# Minibinder design against a DUF4359 domain-containing protein

The target is a DUF4359 domain-containing protein from Bacillales.

Target sequence: MKKSGWILLIVLFGLMAITNPNKNDYISWVKEKAVEKSQDSLEKGLISVFGNPIFDSTTTSTNYVFFSRYSTELDSKHKVKAIGVFKNFIPISFTD

Starting minibinder: EEEVVVEVTKILKALVKVVKLVAEEGDDIVEVAAFFVTFIVTQIGKVIVDDGDDPEVVEKVKKVVAETKEEVAEIVRKAREKKE

This is the structural model for those sequences.
């Protein structure tokens, strides 16, 4: 009984920490979004093959322990910023 | 986009619900829960405000963050009054 509040906190903290995505999860997410928007089989193939290293080299990530921030800048016209939380991504800035 | 505000609100409301549940259990750790949740809410709000490119969305997020922090503070105040 007196431990119920501690259990709730431990579950919340633990769940947020283990569901906090990492840079690789974000790169997969942003690559998947890029493939979805492409209608060209060649472009899809190029994104699938080269996307990971390109996004990895252009993405900055910050880990806040219970959530994370991601910023990708391919050039001045292709910028993405997002928050990762609960194994999900919320795009907070998207220039295209 | 308005989807950002909706998703952020869902996350913040879930965090507030945890604080409410801790307070309802009558547990003496509600202040710890509130401090942690307030910290997370503040950090999420700061990132969205700093990185957001739509001033209307940024302002709505600021409002939701402020309302969330006040709601958490109210829960703590009520819990403290019961302990007194």
């Amino acid at each position: 009984m007196k431990k119920s509040g501690w259990i709730l906190l431990i579950v919340l903290f633990g769940l947020m920490a283990i569901t906090n995505p990492n840079k690789n999860d974000y790169i997969s997410w942003v690559k998947e979004k890029a493939v979805e928007k492409s209608q060209d089989s060649l472009e899809k193939g190029l994104i699938s093959v080269f996307g990971n290293p390109i996004f990895d080299s252009t993405t900055t990530s910050t880990n806040y322990v219970f959530f994370s921030r991601y910023s990708t800048e391919l050039d001045s016209k292709h910028k993405v910023k997002a928050i990762g939380v609960f194994k999900n991504f919320i795009p907070i800035s998207f220039t295209d | 986009e308005e989807e950002v505000v909706v998703e952020v609100t869902k996350i913040l409301k879930a965090l507030v619900k945890v604080v409410k549940l801790v307070a309802e259990e009558g547990d003496d750790i509600v202040e710890v829960a509130a401090f942690f949740v307030t910290f997370i809410v503040t950090q999420i709000g700061k990132v969205i405000v700093d990185d957001g490119d739509d001033p209307e969305v940024v302002e709505k997020v600021k409002k939701v963050v402020a309302e969330t922090k006040e709601e958490v503070a109210e829960i703590v105040r009520k819990a403290r009054e019961k302990k007194e």

All structures and binding outcomes here are computed, not measured.

## D53->E

The binder mutation D53->E leaves predicted affinity about level. From the loop after helix 2, D53 rests against target S93 and hydrogen-bonds to it. The longer glutamate keeps the bond but not the close fit, and binder D51 loses its salt bridge to target K81. The starting design remains the running best.

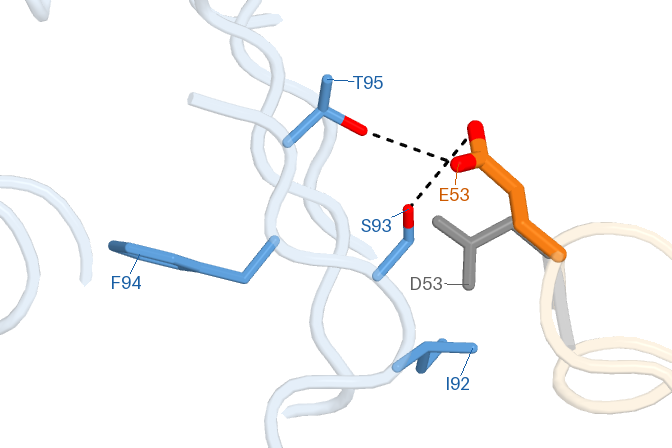
D53->E near target I92, S93 and F94, with the old side chain in gray, the new one in orange and target residues in blue. Throughout, dashed lines are the polar contacts of just the one model drawn; the text goes by what most predictions agree on, which may be fewer bonds.

## I29->N

With I29->N, early in helix 2, the binder is about as likely to bind, by the model. Isoleucine covers G5, W6 and L9 on the target's first helix. Asparagine meets only W6 but hydrogen-bonds to it, while binder V32 picks up L9. These gains may offset the lost coverage, which includes binder L15 leaving target L12. The mutation is not kept.

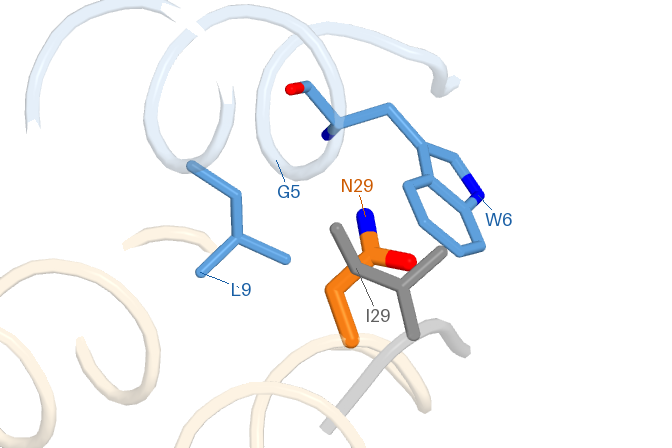
I29->N beside target G5, W6 and L9.

## I29->M and I48->A

Predicted affinity falls when I29->M and I48->A are combined in helix 2, and both are dropped. The model cannot place this variant reliably, so its contacts are unknown. Flexible methionine replaces a branched side chain against target G5, W6 and L9, and alanine is probably too short to reach target I83 as I48 does. Either could be responsible.

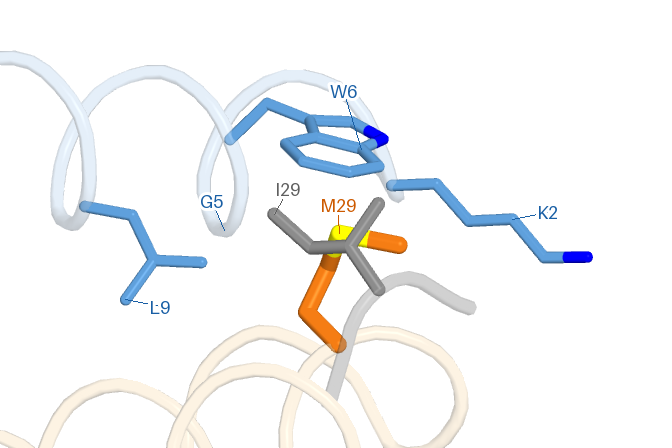
I29->M with target K2, G5, W6 and L9.

## I11->V, L15->F, Q43->E and V47->A

A variant carrying I11->V, L15->F, Q43->E and V47->A is less likely to bind, by the model, and is set aside. Its position on the target is uncertain. In the running best, helix 1 sets I11 against target V85 and F86, and L15 against target L12 and M16. On helix 2, Q43 meets target F67, and V47 sits among target Y64, F67, R69 and I83. Shrinking V47 or putting a charge beside an aromatic ring could be costly, but no single change can be blamed.

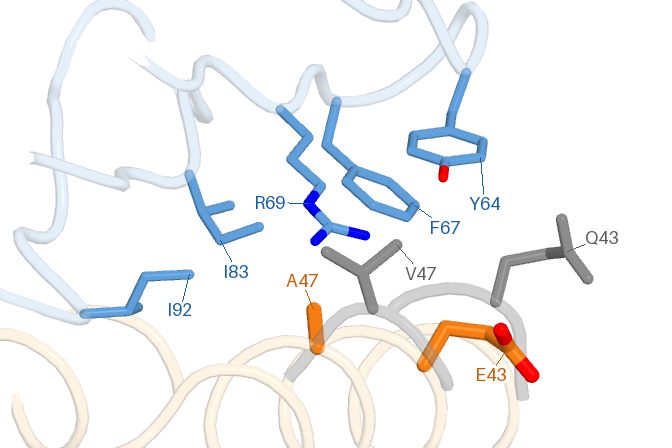
V47->A and Q43->E near target Y64, F67, R69 and I83.

## V22->L and I29->V

Together, V22->L and I29->V raise predicted affinity. On helix 1, V22 reaches only target L8, whereas leucine spans L8, L9 and L12. The smaller valine at 29 still covers target G5, W6 and L9. Binder V18 also gains target F13 and binder V32 gains target W6, although L15 lets go of target L12. A fuller fit along the target's hydrophobic helix is a plausible reason, though neither mutation is tested alone. This variant becomes the running best.

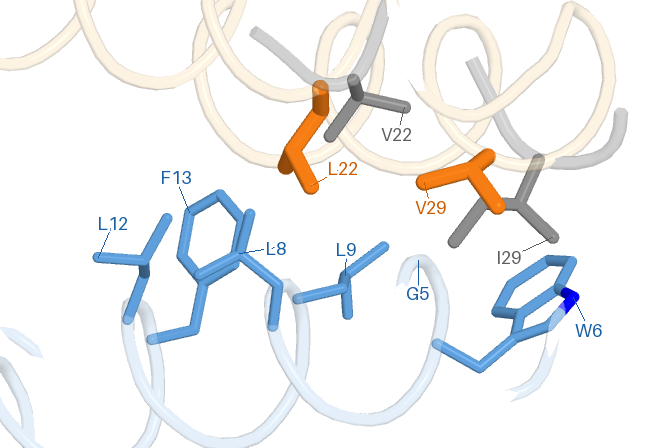
I29->V and V22->L along target G5, W6, L8, L9 and L12.

## E7->Q, E25->D, D28->P and V47->F

Predicted affinity falls sharply with E7->Q, E25->D, D28->P and V47->F, and the variant is discarded. No dependable complex emerges. Beforehand, E7 on helix 1 lies against target I90, E25 at that helix's end hydrogen-bonds to target S4, and D28 on helix 2 touches target W6. Aspartate may be too short for the E25 bond, and phenylalanine may crowd the space V47 occupies among target Y64, F67, R69 and I83.

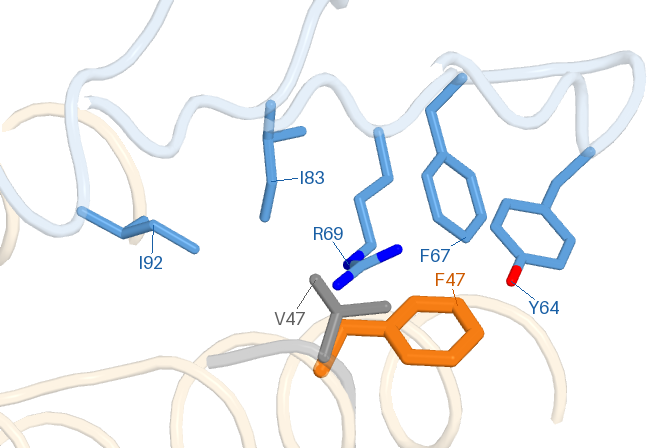
V47->F among target Y64, F67, R69 and I83.

## L15->K and E25->M

The helix 1 pair L15->K and E25->M makes binding less likely, by the model, and is not kept. The binding geometry is unresolved. Lysine brings a charge to where leucine meets the nonpolar target M16, and methionine cannot reproduce the hydrogen bond from E25 to target S4. Both look like chemical mismatches.

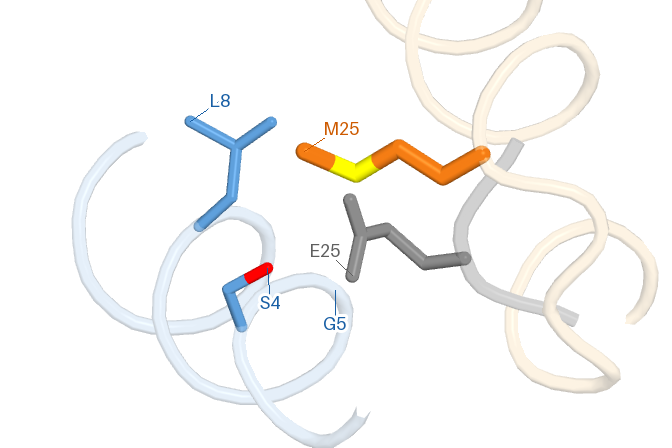
E25->M near target S4, G5 and L8.

## Q43->M

Q43->M, on helix 2, makes little difference to predicted affinity. Glutamine lies against target F67, and methionine adds target Y64. Methionine generally suits aromatic neighbors, but the extra contact brings no clear benefit here, so Q43 stays.

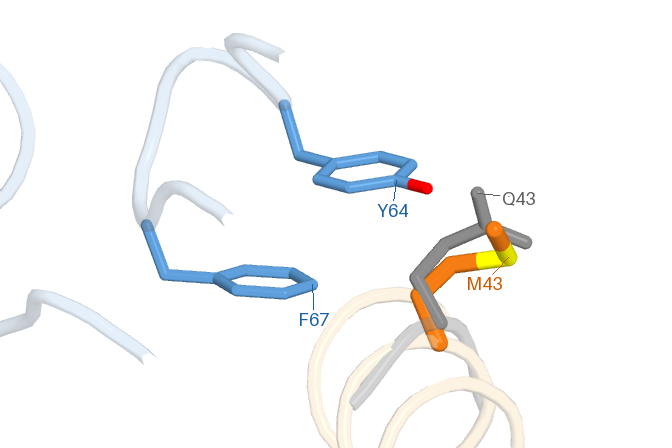
Q43->M beside target Y64 and F67.

## L15->I, L22->S, V29->L and D53->N

Combining L15->I, L22->S, V29->L and D53->N lowers predicted affinity, and the running best stands. I15 still meets target M16, and N53 keeps the loop's hydrogen bond to target S93. The main losses are along the target's first helix: serine at 22 only grazes L8 and L9 and misses L12, leucine at 29 gives up L9, and binder V32 loses W6 and L9. Thinner hydrophobic coverage there is the likeliest explanation.

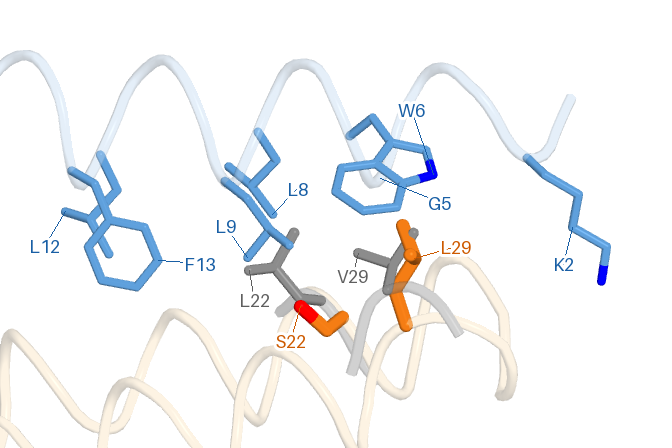
V29->L and L22->S facing target G5, W6, L8, L9 and L12.

## E25->D and V29->G

By the model, E25->D with V29->G is less likely to bind, so neither is retained. The variant has no trustworthy placement. Both mutations shorten residues near the turn between helices 1 and 2. Aspartate may fall short of target S4, while glycine removes the side chain covering target G5, W6 and L9 and may also loosen helix 2.

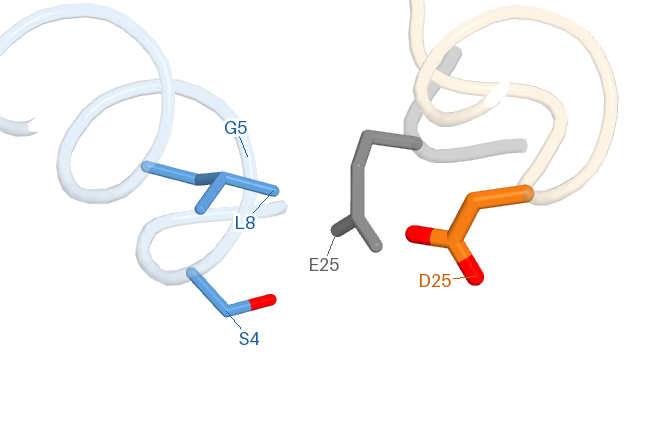
E25->D near target S4, G5 and L8, with the variant laid onto the earlier design's pose.

## I11->V and I44->M

Predicted affinity rises with I11->V and I44->M, giving a new running best. On helix 1, valine keeps isoleucine's contacts with target V85 and F86. On helix 2, methionine likewise keeps target F67. Binder D53 eases away from target S93, and the contacts do not explain the gain. I11->V also appeared in an earlier, unsuccessful combination, which shows how little a group's outcome says about one member.

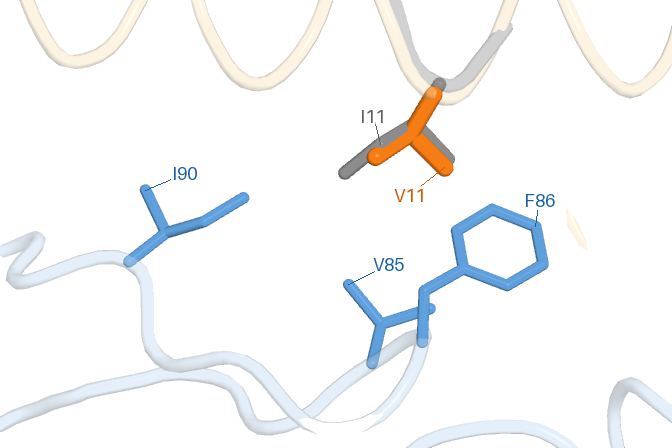
I11->V beside target V85, F86 and I90.

## L21->T and V47->I

The variant with L21->T and V47->I has lower predicted affinity and is dropped. Position 21, on helix 1, makes no consistent target contact with either residue. Isoleucine at 47 adds target F67 to valine's Y64, R69 and I83, and binder M44 gains target I83. However, binder E25 loses its hydrogen bond to the target G5 backbone, D28 leaves target W6, and D51 sits less closely against target R69. The extra bulk may shift the binder, or threonine may weaken helix 1.

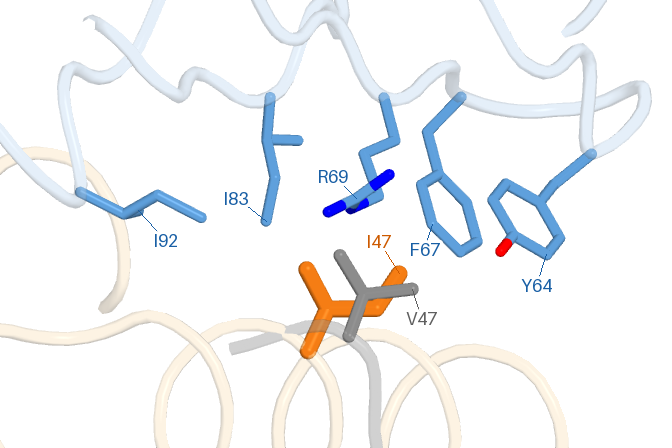
V47->I among target Y64, F67, R69 and I83.

## A14->L, L22->I, D51->Q and G52->Y

A large fall in predicted affinity follows A14->L, L22->I, D51->Q and G52->Y, and none is kept. The model finds no convincing arrangement. Glutamine removes the charge that lets D51, at the end of helix 2, form salt bridges with target R69 and K81. Bulk is added at A14, on helix 1 against target F86, and at loop residue G52, near target I92. Isoleucine also reshapes the side chain spanning target L8, L9 and L12. Lost charge pairing and crowding are both plausible causes.

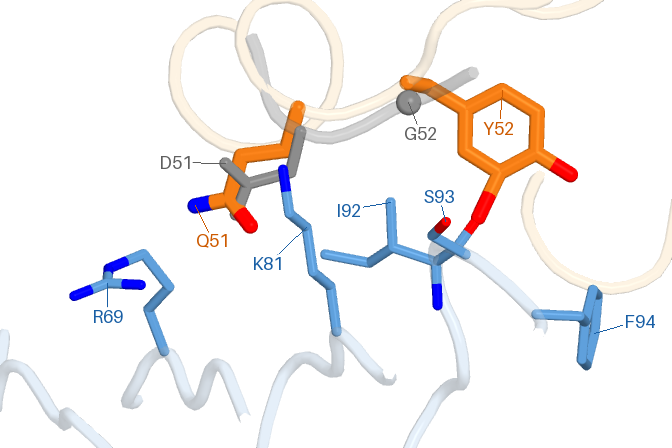
D51->Q and G52->Y near target R69, K81, I92 and S93.

## V11->I, V29->G, V64->A and E81->K

With V11->I, V29->G, V64->A and E81->K, the model rates binding less likely, and the running best is unchanged. I11 meets target V85 and F86 as valine does, and binder positions 64 and 81, on helix 3, stay clear of the interface. Glycine at 29 loses target G5 and W6 and only brushes target M1 and L9. Binder E25 loses its hydrogen bonds to target S4 and G5, and L22 loses target L12. V29->G is the main suspect, as both variants containing it fare worse.

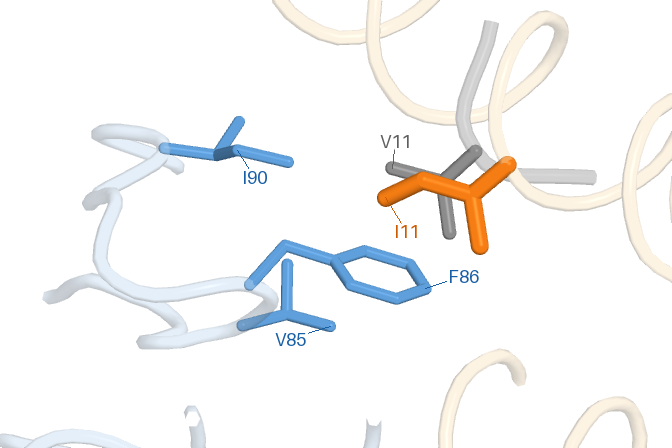
V11->I beside target V85, F86 and I90.

## E7->M, V8->F, D28->P and G52->A

The set E7->M, V8->F, D28->P and G52->A is more likely to bind, by the model, and becomes the running best. Methionine at 7 extends glutamate's contact with target I90 to P91, and binder V4 gains both residues, suggesting that this nonpolar strand suits a hydrophobic partner. As before, binder position 8 only skims target I90, and position 52 only skims target I92. P28 keeps target W6 and sits near the start of helix 2, where proline is usually tolerated. The gain comes despite D53 losing its hydrogen bond to target S93 and D51 fitting less closely against target R69.

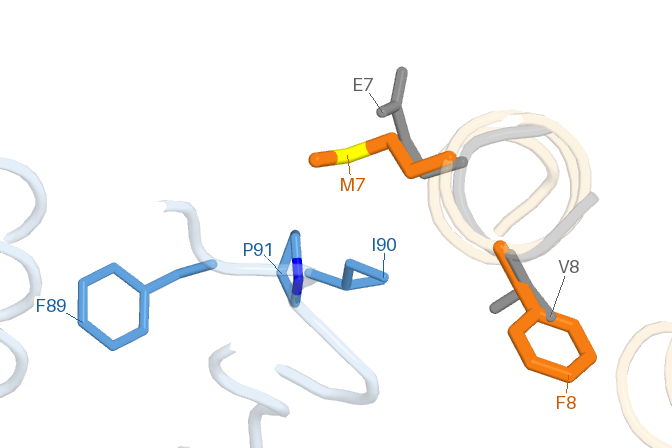
E7->M and V8->F near target F89, I90 and P91.

## E1->S

E1->S raises predicted affinity and is carried forward as the running best. Neither residue at the binder's N-terminus holds a lasting contact with the target, so the contacts offer no explanation. Serine may cap helix 1 better or reduce repulsion among nearby glutamates.

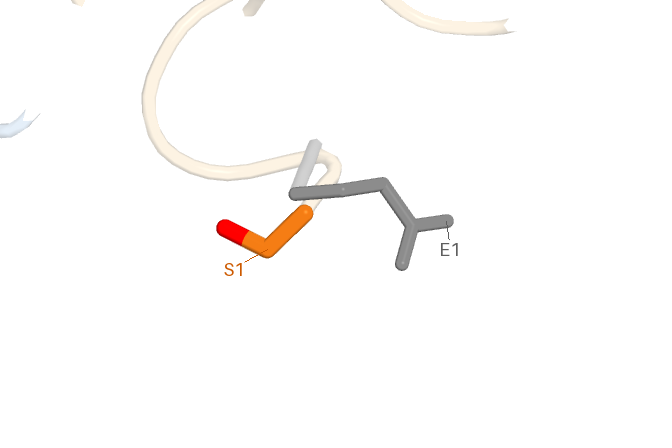
E1->S, with no target residue close enough to be drawn.

## V4->L, M44->R, V47->L and D51->S

Predicted affinity falls steeply for V4->L, M44->R, V47->L and D51->S, and the variant is rejected. Its docking is too uncertain to read. Leucine enlarges both V4, which lies against target I90 and I92, and V47, which sits among target Y64, R69 and I83. Arginine puts a charge beside target F67, and serine cannot preserve the D51 salt bridge to target R69. Any of these could contribute.

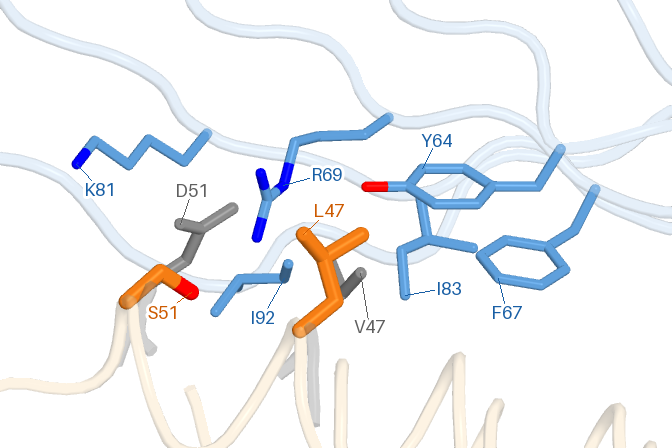
V47->L and D51->S near target Y64, R69, K81 and I83, with the variant laid onto the earlier design's pose.

## The final design

The best design overall carries E1->S, E7->M, V8->F, I11->V, V22->L, D28->P, I29->V, I44->M and G52->A. Its predicted affinity is far above that of the start, and its interface is modelled with confidence.

Final sequence: SEEVVVMFTKVLKALVKVVKLLAEEGDPVVEVAAFFVTFIVTQMGKVIVDDADDPEVVEKVKKVVAETKEEVAEIVRKAREKKE

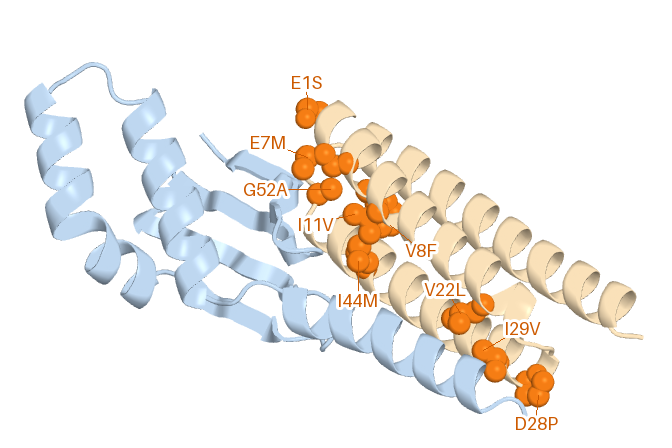
The whole final complex, with the target in pale blue, the binder in pale orange and side chains that differ from the start as orange spheres.

## What this target wants from a binder

The predictions favor a mostly hydrophobic face on binder helices 1 and 2. Along the target's first helix, L22 spans L8, L9 and L12, while V29 covers G5, W6 and L9, helped by P28 and V32. Binder L15, V18, F36 and I40 extend this coverage to target F13 and M16. Asparagine is tolerated at 29, but variants with glycine there, or serine at 22, fare worse.

Over the target's strands and loops, the model favors medium-sized nonpolar side chains: V4 and M7 on target I90, V11 on V85 and F86, M44 on F67, and V47 and I48 on I83. Every variant that replaces V47, with something smaller or larger, loses ground, though always alongside other mutations.

At the edges, the predictions favor keeping E25, which hydrogen-bonds to the target G5 backbone, and D51, which pairs with target R69. Both variants lacking D51 fare far worse, again with other changes present, while positions 43 and 53 allow some substitution. On this evidence, avoid new charges against the hydrophobic patches, loss of those two acidic side chains, and extra bulk at position 47.